Mutating a nanobody against an electron transfer flavoprotein beta subunit

The target, from Actinomycetota: MRIIVPLKAVPDLVEEIELTDDGTDIDREYLKFVLNEWDDQALEEALLIKDAGDAEVVAVALADDPDIEQALYTAIAKGADGAVKLDRSTDGDAPADTHTRAAVFAAYLKDNPADLVITGVQAPDDLDGQLPPALAAHLGAPHASVVVSVEPADGKVRVRQEFSGGRAADLEMTLPAVVGLQASRQTPRYAPVSKVRAAQQAGGLTDVAVASGDGPPALTVRRIYAPESASHAEMLTGDEDEVADKIIELLRGRGLIKE

The starting nanobody: QVQLQESGGGLVQAGGSLRLSCAASGRIDSRYAMGWFRQAPGKEREFVAAVLLRSGFTYNADSVKGRFTISRDNAKNTVSLQMNSLKPEDTAVYYCAAISSAKGPLGDYEYWGQGTQVTVSS

Predicted structure:
């Protein structure tokens, strides 16, 4: 079976993020970019399926994502069979929104079919979670998001979804299917620096031209701002009676209860 | 018993072309990658190109990209390296090699041929 894993490079959140002068985007000039952690987990799940059976794993990313080549070489070093950069021939420098990304990946997949697409469920710089359903809609394929278990068998895939509140669902989908992975069953494997360098020296990336996903964006960012610095959560310490008294005092001070 | 047999080496003038071939026997099947390495006198063995036998994905070292083309013929269990626009720097012994695709095409190759000499005269 063939498994495609879309990858995204995202800003490294360890550093302070600055805004453009007009407040509509982040200033990328000095940012470091890293692999989206949910995509790293999606890749690990795909590689575990390959390790357990007869599967081929291909990492795919937009060529215009910042620093994406390192993520693709890392995927090869971890055991991916191939890594593909998609050149969407954009006239602008603006990063693709999630809907544009879905359209571009779908264009690739129409010419390069996969049995299973495993995506990260979201990215820290957009938090919209729309890539799995948007991609599936373009492909006319079933999808499941917030998945924590992926088990392919005989033209189908069995998945477990876990939701807030402790709810879970077990689903079975016919292949081809799209899965938005919340967490891999294992911590993502390391790629030794020597193996990443070997992938670079071997020219391990395939360039593919795809139909442009450039149209009017589905979303327009009107403003980005740092949230006002909220007061920290007040730590209430003491025994049960002392903490209870402190809670009552806080509620009373906010006018939420009577004396 | 896996055996890899290279053929097609020889002497060629700069700017010329050669085609190397590697026949695999034994247990080399679609679950393998096959590739070419080369070693010039006094230098370390270096990666040239590889192809995954099932998918056809190829890997090419930067030094040969655009000039060398690796291809596969799974029916004959052979891999070929078409070498165009040859330079004196391409002079080396060329080795065919194979690795299980589970280890990735850039891992430590497990099976090796005896090598074939390619000499490019200026």

The site spans target residues Lys50 to Val58, Ile76 to Val84, and the region around Ala202. The nanobody's CDR2 loop makes most of the starting contacts, joined by CDR3 and the framework. Numbering runs sequentially along each chain, and all mutations are in the binder. Structures and outcomes alike are computed predictions, judged at the interface rather than measured.

Problem: How does Ala33Arg + Leu52Asn change the starting design?

Solution: The pair is predicted to be harmful and is dropped. Leu52 rests against target Asp81, while Ala33 has no steady partner. The variant cannot be placed reliably, so contacts do not reveal which mutation is responsible.

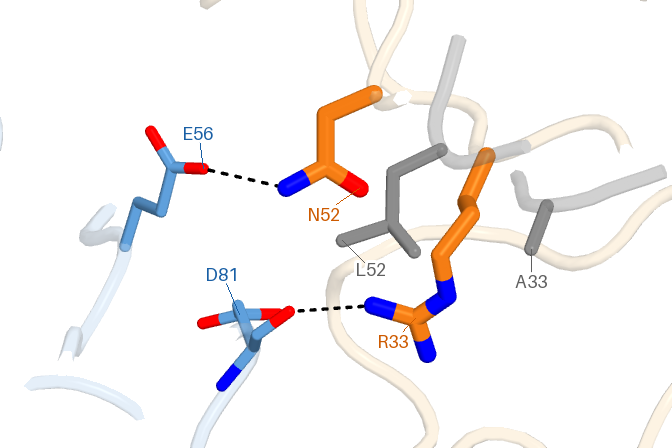
Ala33Arg + Leu52Asn near target Glu56 and Asp81, with old side chains gray, new ones orange and target residues blue. Here and below, any dashes link polar atoms that lie close in one sampled model; the discussion ignores those that don't recur across predictions.

Problem: What does Arg31Lys + Ala102Ser do?

Solution: It is predicted to be helpful and becomes the working design. In CDR1, Arg31 only grazes target Asp54, whereas Lys31, also positive, settles against that acidic residue. Position 102 skims target Lys50 both before and after. The round does not separate the two mutations' effects.

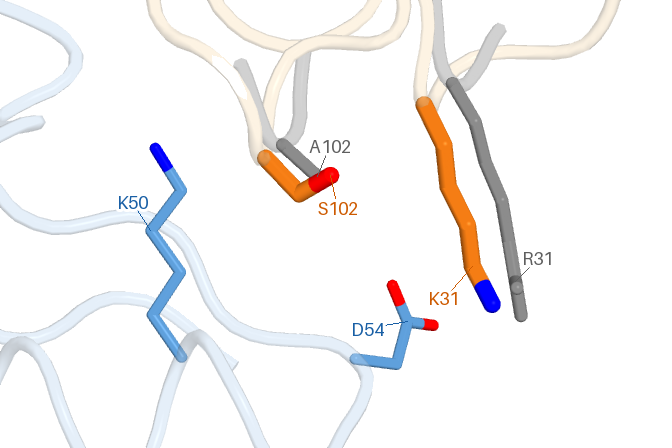
Arg31Lys + Ala102Ser with target Lys50 and Asp54.

Problem: How does Lys103Gly, in CDR3, fare?

Solution: It is predicted to be very harmful and is discarded. Lys103 has no consistent contact, so contacts do not explain why the variant lacks a reliable pose. Glycine may make the loop too flexible.

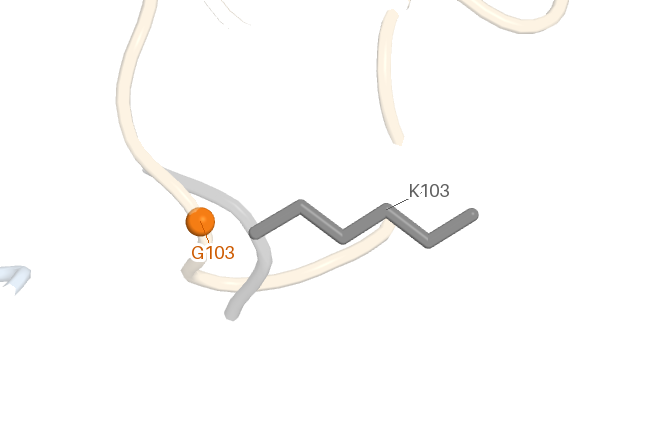
Lys103Gly, overlaid on the earlier pose.

Problem: What follows from Leu52Thr?

Solution: This mutation is predicted to be helpful and is kept. Both side chains lie against target Asp81, and a smaller, polar one may suit that charged neighbour better. Elsewhere, binder Leu106 gains a hydrophobic contact with target Ile76.

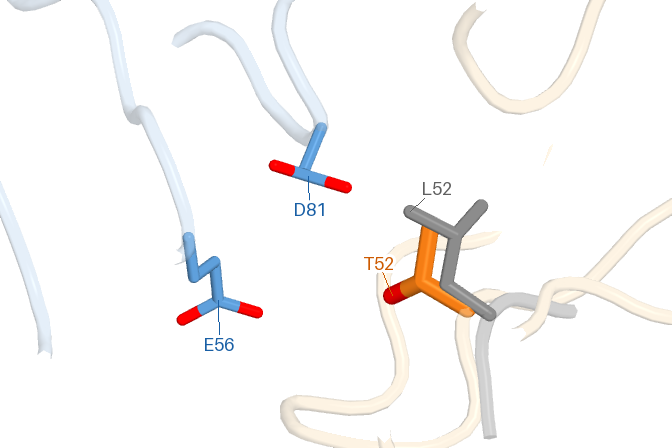
Leu52Thr beside target Glu56 and Asp81.

Problem: What happens with Arg54Tyr + Phe57Trp + Lys103Ile?

Solution: The combination is predicted to be very helpful, and all three join the working design. The pose shifts. Arg54's salt bridge to target Asp54 gives way to Tyr54, which lies along target Asp54, Ala55 and Glu56 and hydrogen-bonds to the backbones of target Met1 and Asp54. Trp57 keeps phenylalanine's contacts with target Val58, Gly82 and Val84, extends to Glu56 and Asp81, and hydrogen-bonds to Glu56, which a phenyl ring cannot do. Lys103 only brushes target Gly79, but Ile103 nestles against the target's nonpolar Ile76 and Ala199.

Binder Lys31 now hydrogen-bonds to the backbone of target Asp51, and binder Ser55 moves its hydrogen bond from target Glu56 to Asp81 while leaning on Glu56. Binder Thr52 and Leu106 ease away from target Asp81 and Ile76, respectively. No single mutation can take the credit.

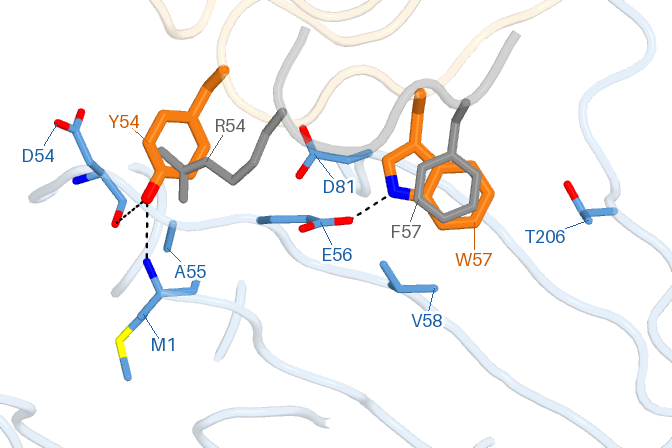
Arg54Tyr + Phe57Trp among target Met1, Asp54, Glu56, Val58 and Asp81.

Problem: What does Trp57Tyr, a swap of aromatic rings, bring?

Solution: It is predicted to be very harmful, and Trp57 stays. The variant finds no dependable placement. Tyrosine probably cannot both cover the target surface around Val58 and Val84 and reach Glu56 with a hydrogen bond.

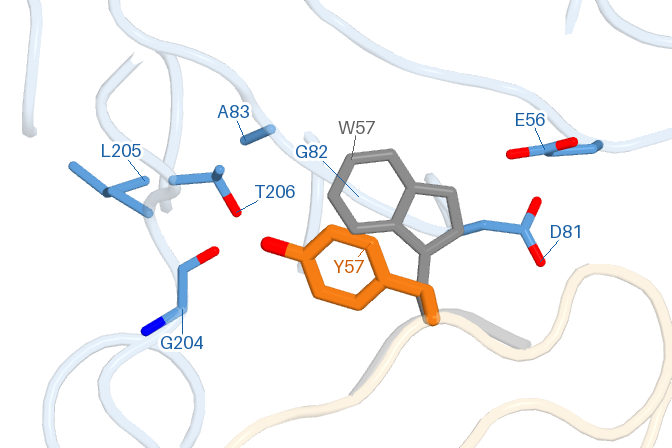
Trp57Tyr on the earlier pose, near target Glu56, Asp81 and Gly82.

Problem: How does Tyr54Trp + Ser55Val + Ser102Ala compare?

Solution: This set is predicted to be very harmful and is rejected, its pose uncertain. It removes three hydroxyls from residues that hydrogen-bond to the target: Tyr54 to Met1 and Asp54, Ser55 to Asp81, and Ser102 to the Ala80 backbone. Any of these losses could matter.

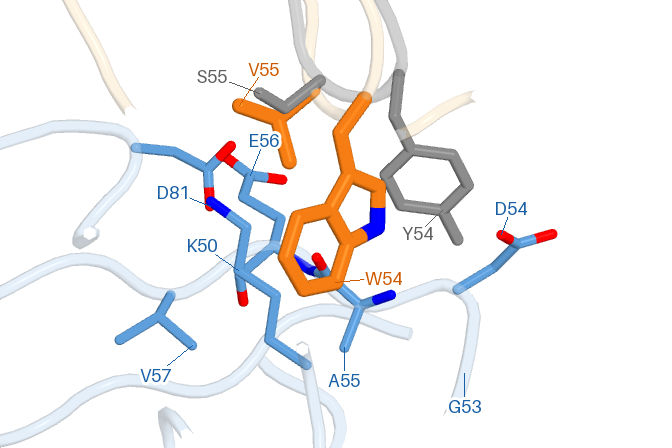
Tyr54Trp + Ser55Val on the earlier pose, near target Asp54, Glu56 and Asp81.

Problem: What about Lys31Asn?

Solution: The change is predicted to be very harmful, so Lys31 remains. No clear binding mode emerges. Shorter and neutral, asparagine may miss the target's Asp51 backbone and lose the attraction to this acidic stretch.

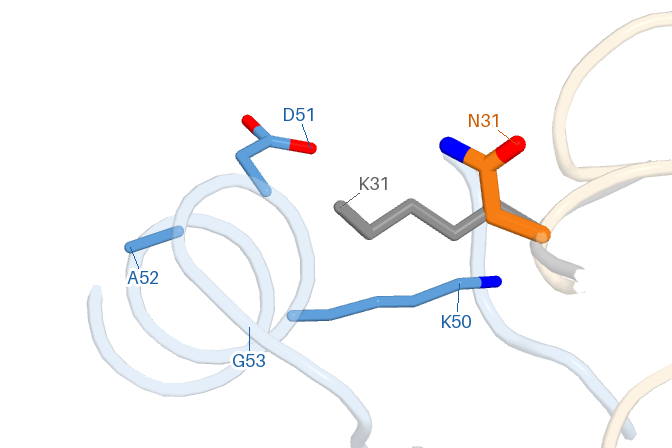
Lys31Asn on the earlier pose, beside target Lys50 to Gly53.

Problem: What comes of Lys31Ser + Ser55Arg?

Solution: Together they are predicted to be very harmful, and neither is kept. The variant's placement is unresolved. Serine may be too short to reach target Asp51, while arginine, despite its complementary charge, may crowd Ser55's spot by target Glu56 and Asp81.

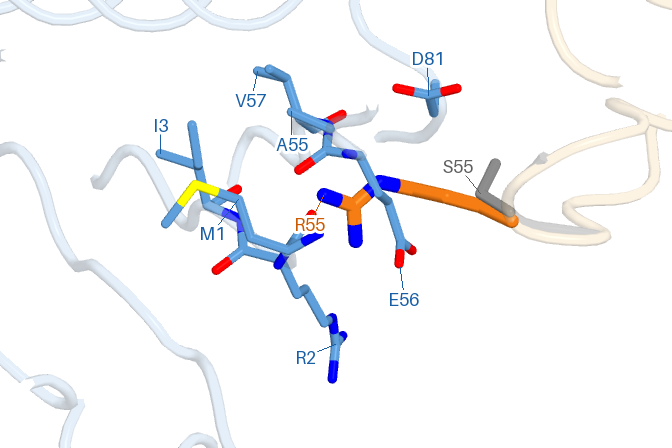
Ser55Arg on the earlier pose, near target Met1, Glu56 and Asp81.

Problem: How does the design respond to Ile103Thr?

Solution: Threonine is predicted to be very harmful, and Ile103 is retained. The variant has no trustworthy pose. Both residues are branched, but the smaller, polar one presumably covers target Ile76 and Ala199 poorly.

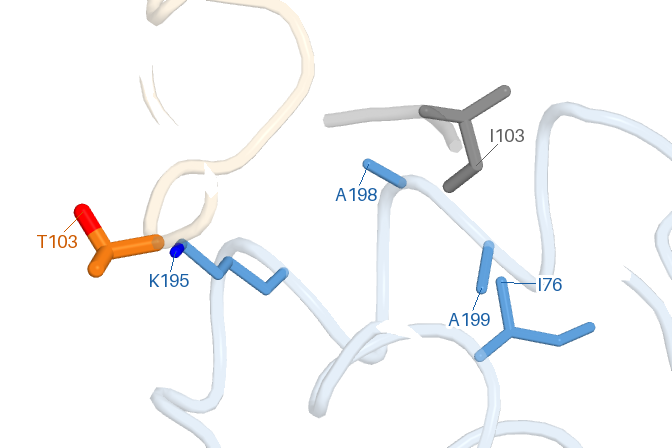
Ile103Thr on the earlier pose, near target Ile76 and Ala199.

Problem: What is the effect of Tyr59Glu?

Solution: It is predicted to be very harmful and is set aside, with no reliable placement. Tyr59 touches target Ile76, Ala202 and Gly204 and hydrogen-bonds to the Asp81 backbone. Glutamate lacks the bridging ring and may be repelled by that aspartate.

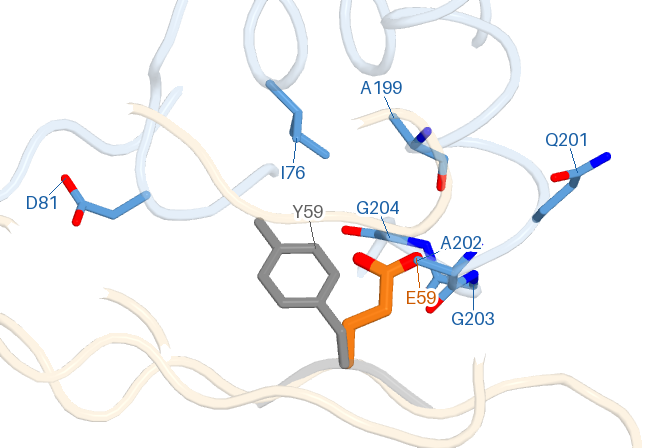
Tyr59Glu on the earlier pose, among target Ile76, Asp81, Ala202 and Gly204.

Problem: Where does Trp57Arg + Gly104Val lead?

Solution: The pair is predicted to be very harmful and is dropped. Its pose is unclear. Arginine probably cannot reproduce tryptophan's broad contact with target Val58 and Val84. Gly104 hardly reaches target Ala198, but valine there could strain the loop.

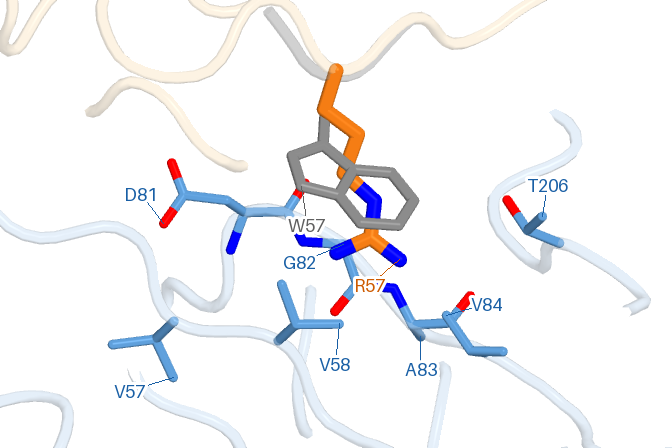
Trp57Arg on the earlier pose, near target Val58, Gly82 and Val84.

Problem: How does Ser55Asn + Pro105Phe turn out?

Solution: This round is predicted to be very harmful, leaving the working design unchanged. The variant does not dock convincingly. Asparagine may disturb Ser55's bond to target Asp81, while phenylalanine replaces a compact, rigid proline seated against target Ser194 and Lys195.

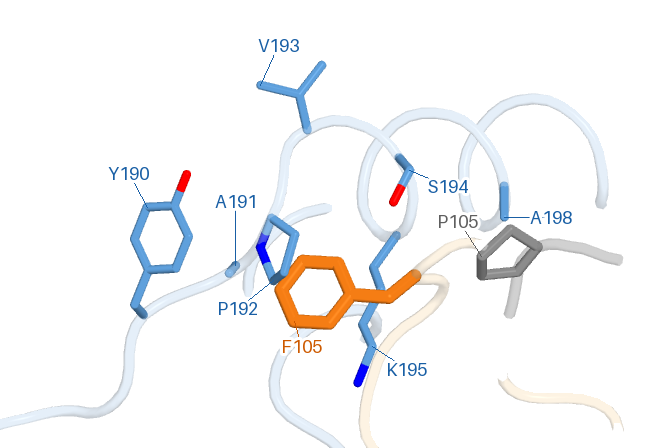
Pro105Phe on the earlier pose, near target Ser194, Lys195 and Ala198.

Problem: What does Thr52Asp do?

Solution: Aspartate is predicted to be very harmful, so Thr52 stays. Threonine now only brushes target Asp81, so lost contact hardly explains the variant's uncertain pose. Repulsion between the two carboxylates is a plausible cause.

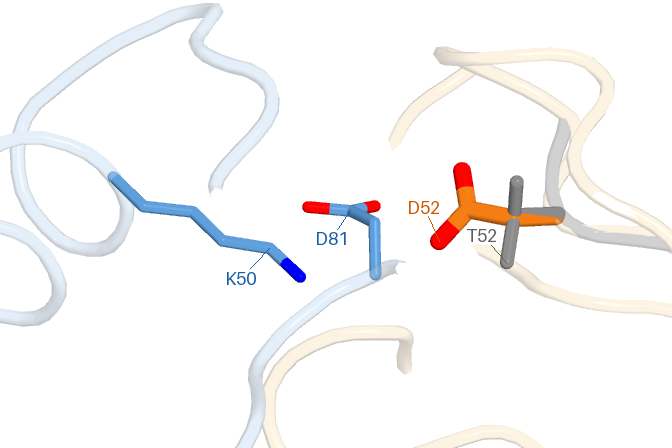
Thr52Asp on the earlier pose, near target Lys50 and Asp81.

Problem: What results from Lys31Arg + Tyr54Arg + Trp57Phe, which restores three starting residues?

Solution: The reversion is predicted to be harmful and is not adopted. Arg31 merely grazes target Asp51, losing the backbone bond. Arg54 regains the salt bridge to target Asp54 but gives up tyrosine's backbone bonds and wider packing. Phe57 loses target Glu56 and Val84. The salt bridge apparently does not offset these combined losses.

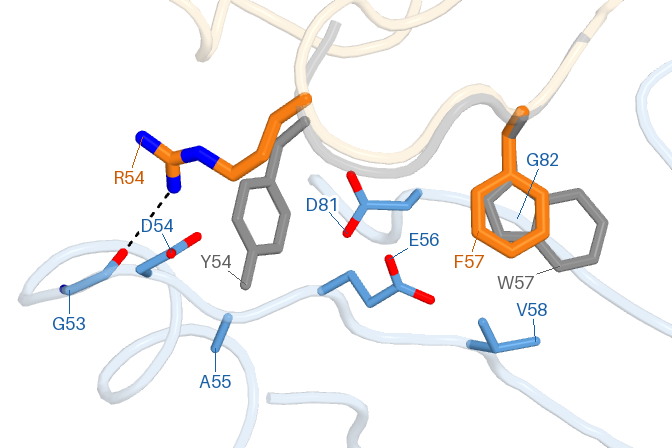
Tyr54Arg + Trp57Phe with target Asp54, Glu56, Val58 and Asp81.

The best design, predicted to be far better than the start, carries Arg31Lys + Leu52Thr + Arg54Tyr + Phe57Trp + Ala102Ser + Lys103Ile.

Its sequence: QVQLQESGGGLVQAGGSLRLSCAASGRIDSKYAMGWFRQAPGKEREFVAAVTLYSGWTYNADSVKGRFTISRDNAKNTVSLQMNSLKPEDTAVYYCAAISSSIGPLGDYEYWGQGTQVTVSS

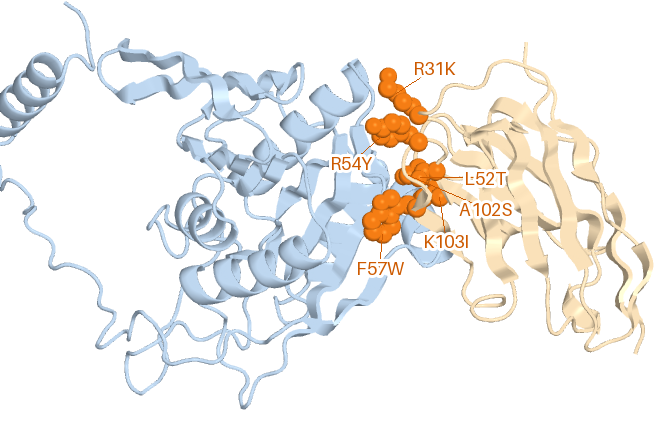
The final complex, with the target pale blue, the binder pale orange and the changed side chains as orange spheres.

Against this target, the predictions favor binder rings that both pack and hydrogen-bond: tryptophan at 57 and tyrosine at 59. They also favor hydrophobic isoleucine at 103, facing target Ile76 and Ala199, lysine's reach at 31, and a small, neutral residue at 52. Single mutations support each of these choices. Tyr54, Ser55, Ser102 and Pro105 also carry the binder's interface, though their evidence comes only from combined mutations.

The predictions disfavor acidic side chains near target Asp81, shorter residues at binder positions 31 and 103, and a smaller ring at 57. Although much of the site is acidic, no variant that introduces arginine comes out ahead, suggesting that close fit and well-placed hydrogen bonds matter more than added positive charge.